The binder covered a largely helical surface in the C-terminal half of an archaeal YdhG-like domain-containing protein, where nonpolar side chains lay among charged ones and short loops. All structures and outcomes described here were computed, not measured in experiments.

Target sequence: MNMNREELEKKYGQVWDTQELQKDFKVHSFLAPHITCTRKSDNRKGIMMFQHMPRFYFNFIGEDGLTDDNRELKRKIDAGEKVTIREVLGIKNDNDLKEWTKDFIKRNGLEGL

Starting binder sequence: MTKKELISFLEFIANQEMTIKEAQEVKSKLSELISELKKNKGGSTFTDEDLDKIAKAINEIFAAIDELIKEFKQ

Predicted starting complex, target first:
């Protein structure tokens, strides 16, 4: 199933085309539907998914099996630092929180309150 | 407390910065509140069915934290 960039961004977050990927990452191998790569900015090694057409790369996961967001969340939790339920749920902006809240209210039968 | 106020409170909690220990304490206090509201039915605008729905919703919010901690221990 082929998704456009906007659809992939909604589902996976940051998305790269080939030029953007080569700018930010060193690609080591292709093992469809994944690549192995190293991020240039911090040398984090990992894997990323890709779609053939249109060619987009997304969902970078480090060797520890964690996204960047979950790696930072784990660091905070292990350190006893504060987190929000919003962070735990992966909600990144106010519009997504609004949609999550509407769905939350509906699936828990709270619409009539 | 009204139904609208409870929903607003849940949304407020979702945005609060808490340690895991603080989150567990908030969950416990909310569960106690629901229990007290069930005991004081004559003074409440909530039915038992409403309170059960609210309790389930509270558990769903805090279960996300429990699932994340479980995943991180693998």
């Amino acid at each position: 199933m082929n998704m456009n960039r906007e659809e992939l961004e909604k589902k996976y977050g940051q998305v790269w085309d080939t030029q953007e990927l080569q700018k930010d990452f060193k690609v080591h191998s292709f093992l469809a539907p994944h690549i192995t790569c190293t991020r240039k900015s911090d040398n984090r090694k990992g894997i990323m998914m890709f779609q053939h057409m249109p060619r987009f790369y997304f969902n970078f996961i480090g060797e520890d099996g964690l996204t960047d967001d979950n790696r930072e969340l784990k660091r905070k939790i292990d350190a006893g630092e504060k987190v929000t339920i919003r962070e735990v749920l992966g909600i990144k902006n106010d519009n997504d929180l609004k949609e999550w809240t509407k769905d939350f209210i509906k699936r828990n039968g709270l619409e009539g309150l | 407390m009204t139904k609208k106020e409870l929903i607003s409170f849940l949304e407020f909690i979702a945005n609060q910065e808490m340690t895991i220990k603080e989150a567990q304490e908030v969950k416990s206090k909310l569960s106690e509140l629901i229990s007290e509201l069930k005991k004081n039915k004559g003074g409440s605008t909530f039915t038992d069915e409403d309170l059960d729905k609210i309790a389930k919703a509270i558990n769903e919010i805090f279960a996300a934290i429990d699932e994340l901690i479980k995943e991180f221990k693998q």

The binder was a 74-residue minibinder with three helices. In each trial, a script applied swaps to the incumbent, the best design up to that point, and the variant was ranked against it.

## Trial 1

A14G with F62G ranked far lower than the starting design, and the variant could not be placed reliably on the target. In helix 1, A14 had made backbone hydrogen bonds with target I85 and R86, while F62 in helix 3 had rested against I85. Glycine removes side-chain packing and destabilizes helices, so either swap could have been responsible.

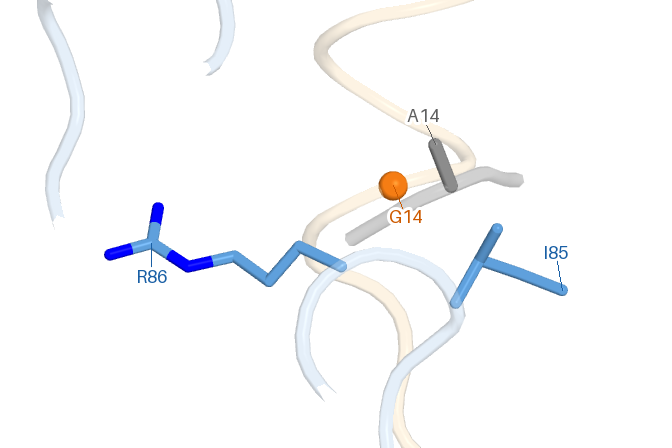
A14G beside target I85 and R86, with the old side chain gray, the new one orange and target residues blue, as in all close-ups. Only one of the repeated predictions is pictured each time, with dashes for its possible hydrogen bonds; the discussion ignores those that don't recur across predictions.

## Trial 2

The pair L10T and Q16M ranked higher and became the incumbent. L10 in helix 1 had made no consistent target contact, whereas the shorter threonine settled against target T101 and F104. Loop position 16 only grazed target V83, T84 and I85 with either side chain. Elsewhere, binder K3 and E22 gained salt bridges to target E111 and K82, and binder I61 reached target W100. A closer fit of helix 1 was a plausible explanation.

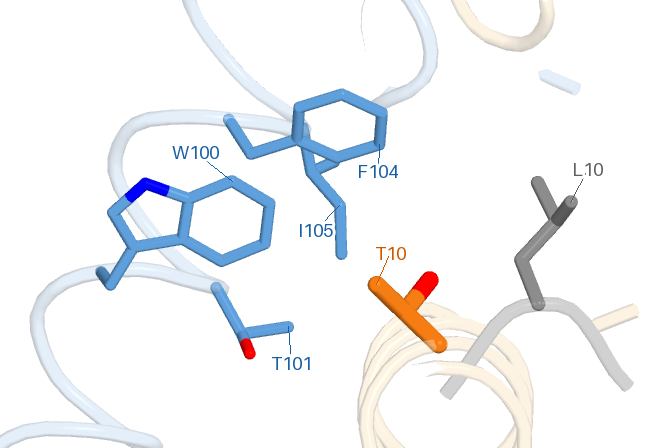
L10T with target W100, T101, F104 and I105.

## Trial 3

Together, L6M, E17D and E60I left the ranking about level, and the incumbent stayed. Position 6 in helix 1 shifted from target L110 to I105 and L113, and loop residue D17 added target T84 to its K82 contact. In helix 3, I60 still touched target F104 and N108 but lacked the glutamate's salt bridge to R107 and hydrogen bond to N108. Those polar links appeared dispensable, or were offset by gains elsewhere.

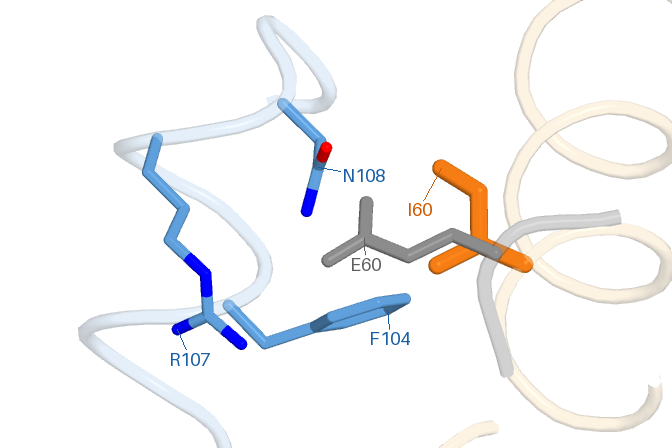
E60I with target F104, R107 and N108.

## Trial 4

A variant carrying K3E, N15H and K53R ranked far lower and was discarded. No dependable binding arrangement was predicted. In the incumbent, helix 1 residues K3 and N15 had formed a salt bridge to target E111 and a hydrogen bond to R86, respectively, and K53 in helix 3 had lain against target G109. The charge reversal or the bulkier histidine might have disturbed these contacts, but neither was isolated.

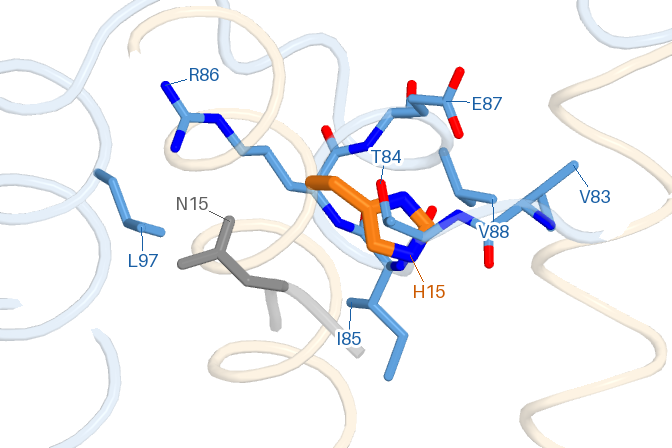
N15H, with the variant overlaid on the earlier design's pose, near target V83 through V88 and L97.

## Trial 5

Combining E11Y with K53R gave a lower rank, so neither was kept. Y11 in helix 1 retained contact with target L97 and T101, and R53 added a hydrogen bond to the backbone of target G109. However, binder K3 lost its salt bridge and binder I61 left target W100. An uncharged aromatic ring may have suited the neighborhood of target K98 less well than glutamate.

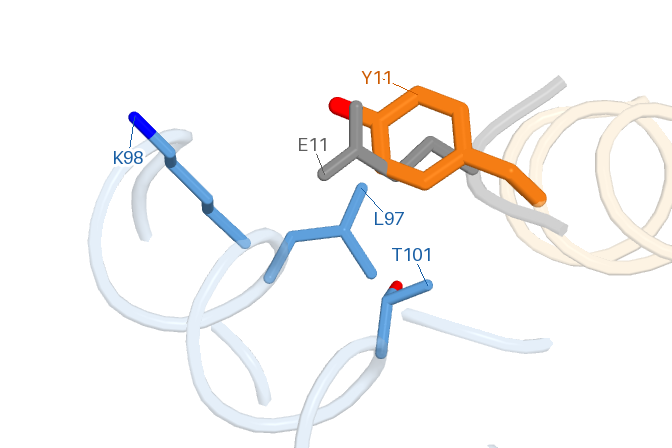
E11Y with target L97, K98 and T101.

## Trial 6

With A14Q and F72L, the design ranked far below the incumbent. Q14 preserved the backbone hydrogen bonds and extended to target I85, L97 and W100, placing a polar amide among nonpolar groups. At the end of helix 3, F72 had spanned target L66, N70, L73, K74 and I77, but leucine reached only N70 and K74. Both the amide's surroundings and the loss of the ring could have been costly.

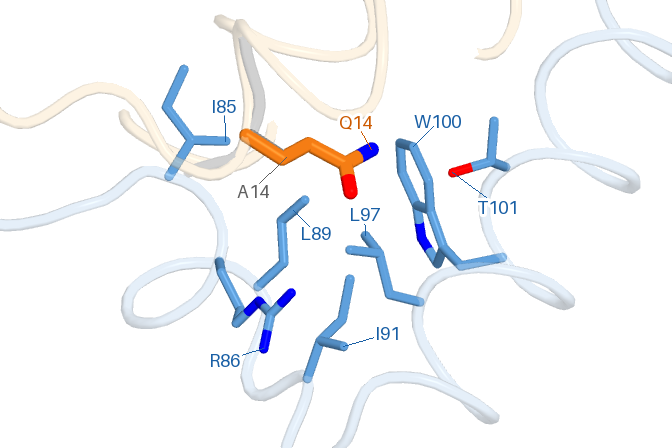
A14Q among target I85, R86, L89, I91, L97, W100 and T101.

## Trial 7

Three helix 3 swaps, K56S, E60Q and I65F, ranked lower and were dropped. S56 lost the lysine's hydrogen bond to target N108. Q60 hydrogen-bonded to target R107 and N108 but gave up the salt bridge and the F104 contact, while F65 added target I85 to V88. Since trial 3 had tolerated losing that salt bridge, its absence alone seemed an insufficient explanation.

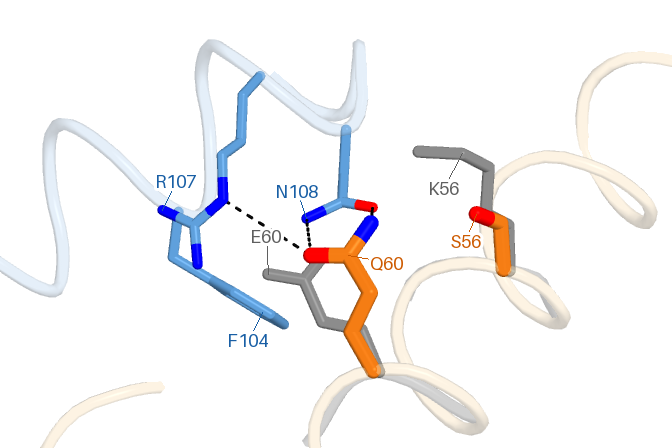
E60Q and K56S with target F104, R107 and N108.

## Trial 8

M16Q and A64T ranked about even with the incumbent, which was retained. Position 16 remained peripheral, and T64 in helix 3 merely brushed target V88 and L89, where alanine had sat against L89. Because restoring glutamine had no evident cost, L10T looked the likelier source of the gain in trial 2, although A64T complicated the comparison.

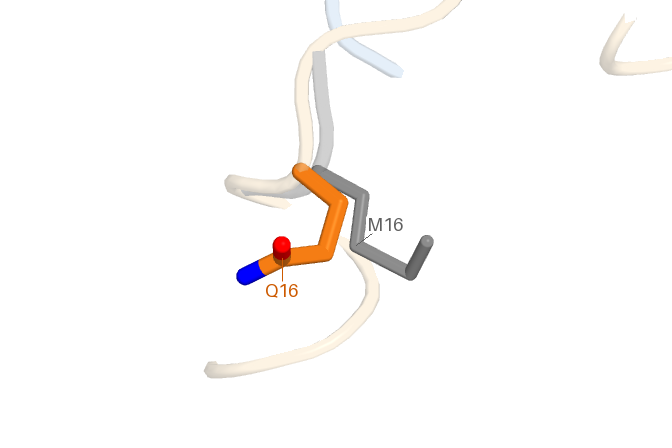
M16Q, with no target residue near enough to be drawn.

## Trial 9

Pairing K3E with A14L produced a higher rank and a new incumbent. E3 lost the salt bridge to target E111 and found no lasting partner. L14 kept the backbone hydrogen bonds to target I85 and R86 while fitting its side chain against I85, L97 and W100. Glutamine had reached the same residues, but leucine matched their nonpolar character and probably supplied the gain. Binder I7 and M18 also gained contacts with target K102 and I85, respectively.

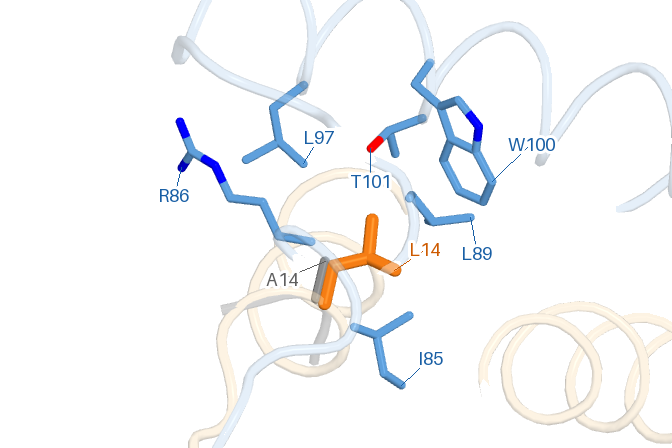
A14L among target I85, R86, L89, L97, W100 and T101.

## Trial 10

The ranking fell much lower with L14E and L68N, and the incumbent stood. The prediction settled on no trustworthy complex. L14 had occupied the pocket lined by target I85, L97 and W100, and L68 in helix 3 had covered target L73 and V88. Both swaps put polar groups on nonpolar surfaces, where shedding water would be expected to weaken binding.

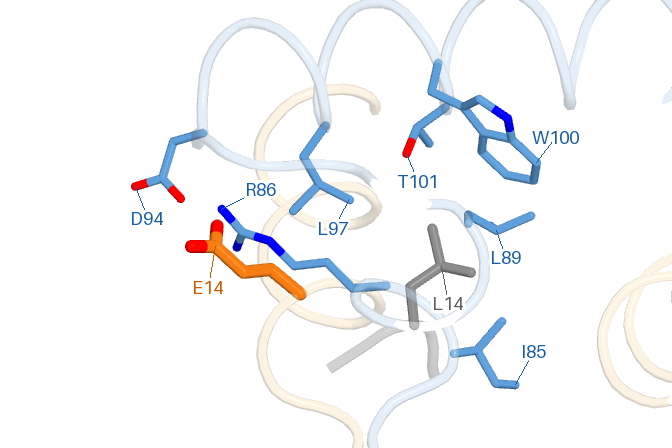
L14E, with the variant overlaid on the earlier design's pose, among target I85, R86, L89, D94, L97, W100 and T101.

## Trial 11

N15Y plus F72M ranked far lower and was set aside. Y15 exchanged the hydrogen bond to target R86 for one to D94, and leaned against R86 and L97. M72 held target N70, L73 and K74 but lost L66 and I77. As in trial 6, a large drop accompanied removal of the phenylalanine, suggesting that its broad ring mattered, although the tyrosine might also have contributed.

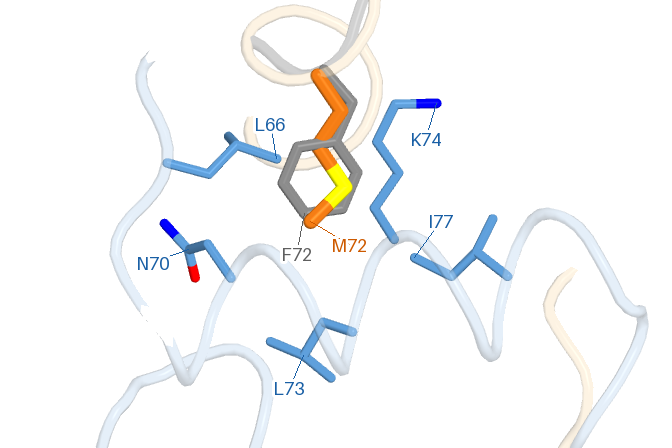
F72M with target L66, N70, L73, K74 and I77.

## Trial 12

The rank was essentially unchanged by N15S and I65Y, and neither was adopted. S15 lost the hydrogen bond to target R86, while Y65 touched target I85 as well as V88. Binder E22 also lost its salt bridge. Unless the tyrosine compensated, the R86 hydrogen bond was not essential, so any harm from histidine or tyrosine at position 15 more likely reflected their bulk.

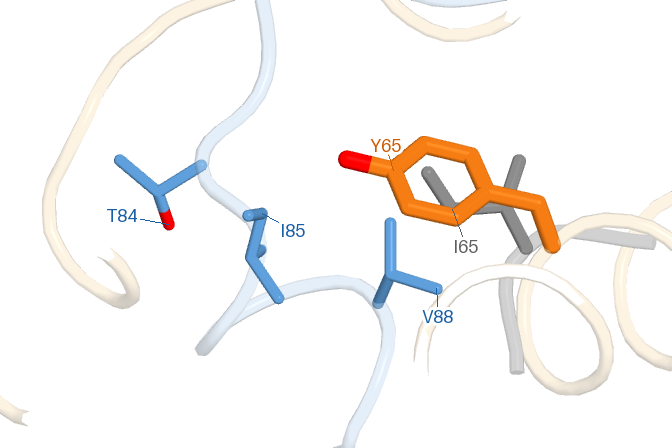
I65Y with target T84, I85 and V88.

## Trial 13

E11D, E22Q and I61F together ranked below the incumbent. D11 stayed against target L97 and T101 and added a hydrogen bond to T101. Q22 in helix 2 gave up the salt bridge to target K82, and F61 in helix 3 added target W100 to I85 and F104. Binder F46 lost contact with target L113. These mixed changes did not clearly explain the decline, particularly as the K82 salt bridge had also vanished in level trials.

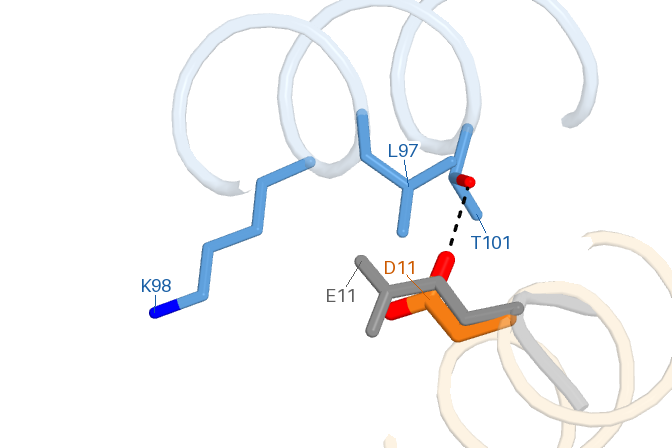
E11D with target L97, K98 and T101.

## Trial 14

The loop swaps E17D and M18G ranked lower and were not carried forward. D17 touched target K82 and T84, as in trial 3. G18 kept the backbone hydrogen bond to target V83 but lost the methionine's contact with I85, and the binder E22 salt bridge disappeared. With E17D tolerated earlier, glycine was the likelier cause, perhaps by loosening the loop.

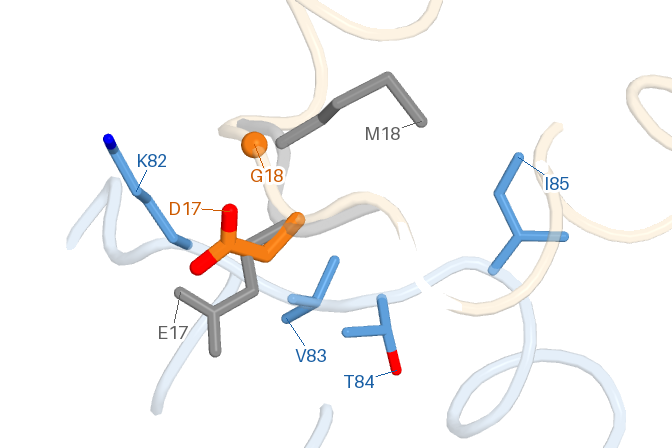
M18G and E17D with target K82, V83, T84 and I85.

## Trial 15

Introducing M1L, K53R and I61V moved the rank neither clearly higher nor lower, leaving the incumbent in place. N-terminal L1 made firmer contact with target L113, R53 again hydrogen-bonded to the target G109 backbone, and the smaller V61 retained target I85 and F104. This result made K53R an unlikely sole cause of the declines in trials 4 and 5.

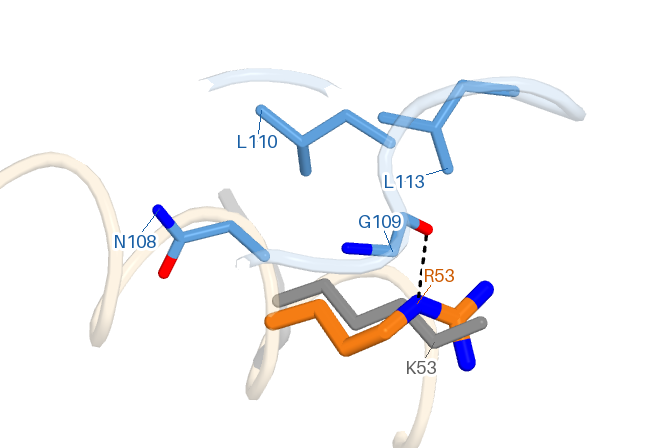
K53R with target N108, G109, L110 and L113.

## Trial 16

D50Q, A64P and I65L, all in helix 3, ranked higher and formed the next incumbent. Q50 touched target L113 as aspartate had. P64 sat against target L89, which alanine had only skimmed in the preceding incumbent, while L65 drew back from V88. Binder A57 gained target L110, but binder M18 and I61 lost I85. Proline usually strains a helix and may here have reseated it favorably, though the contacts did not establish which swap helped.

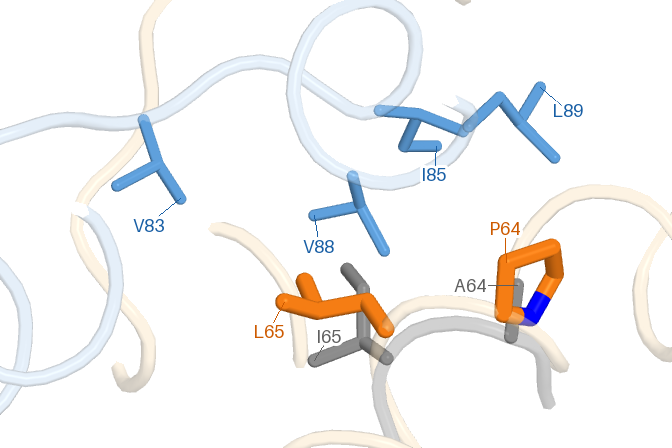
A64P and I65L with target V83, I85, V88 and L89.

## Trial 17

A design with M18F and F46Y ranked on a par with the incumbent and did not replace it. F18 preserved the backbone hydrogen bond to target V83 and restored contact with I85. Loop residue Y46 lay against target L113 just as phenylalanine had. Both sites apparently accommodated these rings without a net benefit.

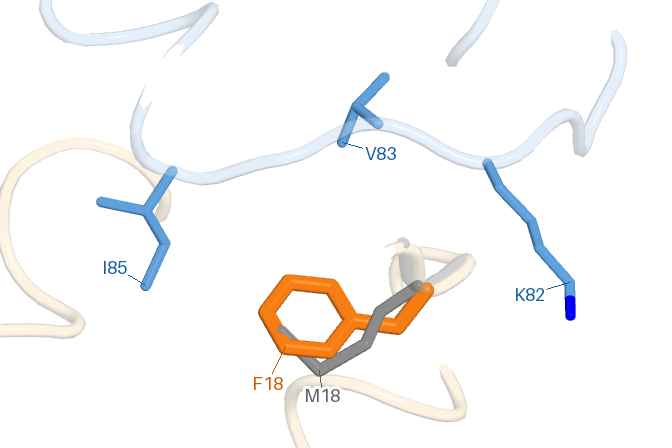
M18F with target K82, V83 and I85.

## Trial 18

L6F and T19D made no appreciable difference to the rank, and the incumbent remained. F6 added target L113 to the leucine's contacts with I105 and L110, while loop position 19 stayed at the fringe of target G80, E81 and K82. Binder E3 gained contacts near the target's C-terminus, but binder M1, I7 and A57 lost some, so the changes may have canceled.

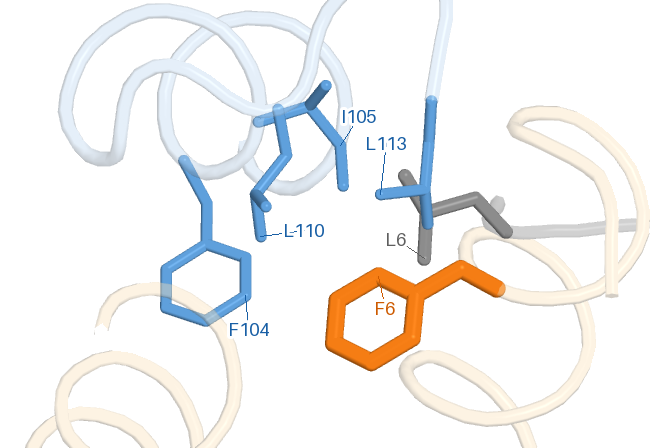
L6F with target F104, I105, L110 and L113.

## Trial 19

After M18W and P64F, the design ranked far lower and was rejected. W18 kept the backbone hydrogen bond to target V83, and F64 still met target L89. Elsewhere, binder M1, E17 and E22 lost their links to target L113, T84 and K82, respectively. The larger rings may have displaced the binder, although the contacts at the swapped sites did not account for the drop.

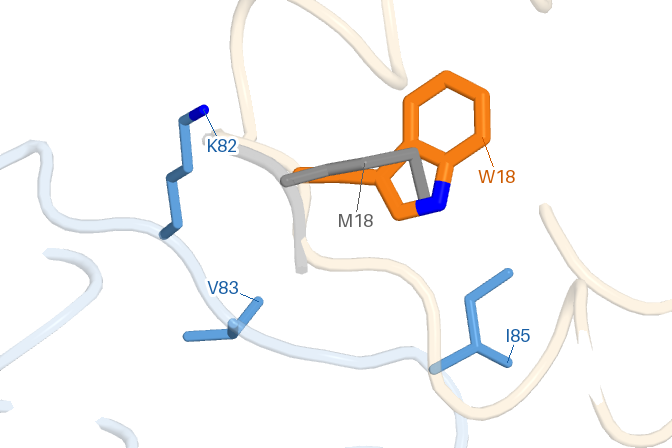
M18W with target K82, V83 and I85.

## The final design and the target's preferences

The best design overall came from trial 16 and carried K3E, L10T, A14L, Q16M, D50Q, A64P and I65L. It ranked far higher than the start, and its interface was predicted with confidence.

Final binder sequence: MTEKELISFTEFILNMEMTIKEAQEVKSKLSELISELKKNKGGSTFTDEQLDKIAKAINEIFAPLDELIKEFKQ

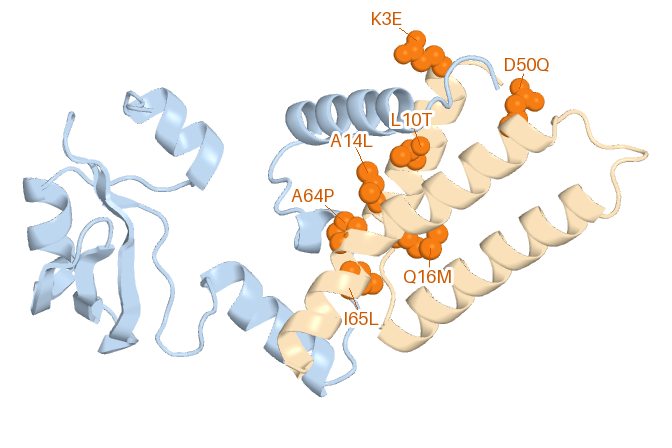
The final complex, with the target pale blue, the binder pale orange and side chains that differ from the start as orange spheres.

The predictions favored nonpolar coverage of the target, supported by backbone hydrogen bonds from binder positions 14 and 18 to target I85, R86 and V83. In helix 1, they favored leucine at 14 against target I85, L97 and W100, threonine at 10 against T101 and F104, and glutamate at 11, which formed a salt bridge to K98 in the final model. In helix 3, they favored retaining F62 against target I85, L68 against L73 and V88, and F72 against N70, L73, K74 and I77. Compact side chains appeared to suit binder positions 15 and 64, and methionine or phenylalanine suited 18.

Peripheral salt bridges seemed negotiable, and added contacts did not by themselves raise the rank. The predictions argued against glycine at binder positions 14, 18 and 62, polar residues at 14 and 68, large rings at 15 and 64, tryptophan at 18, and leucine or methionine in place of F72. Because every trial combined swaps, each of these preferences remained an inference.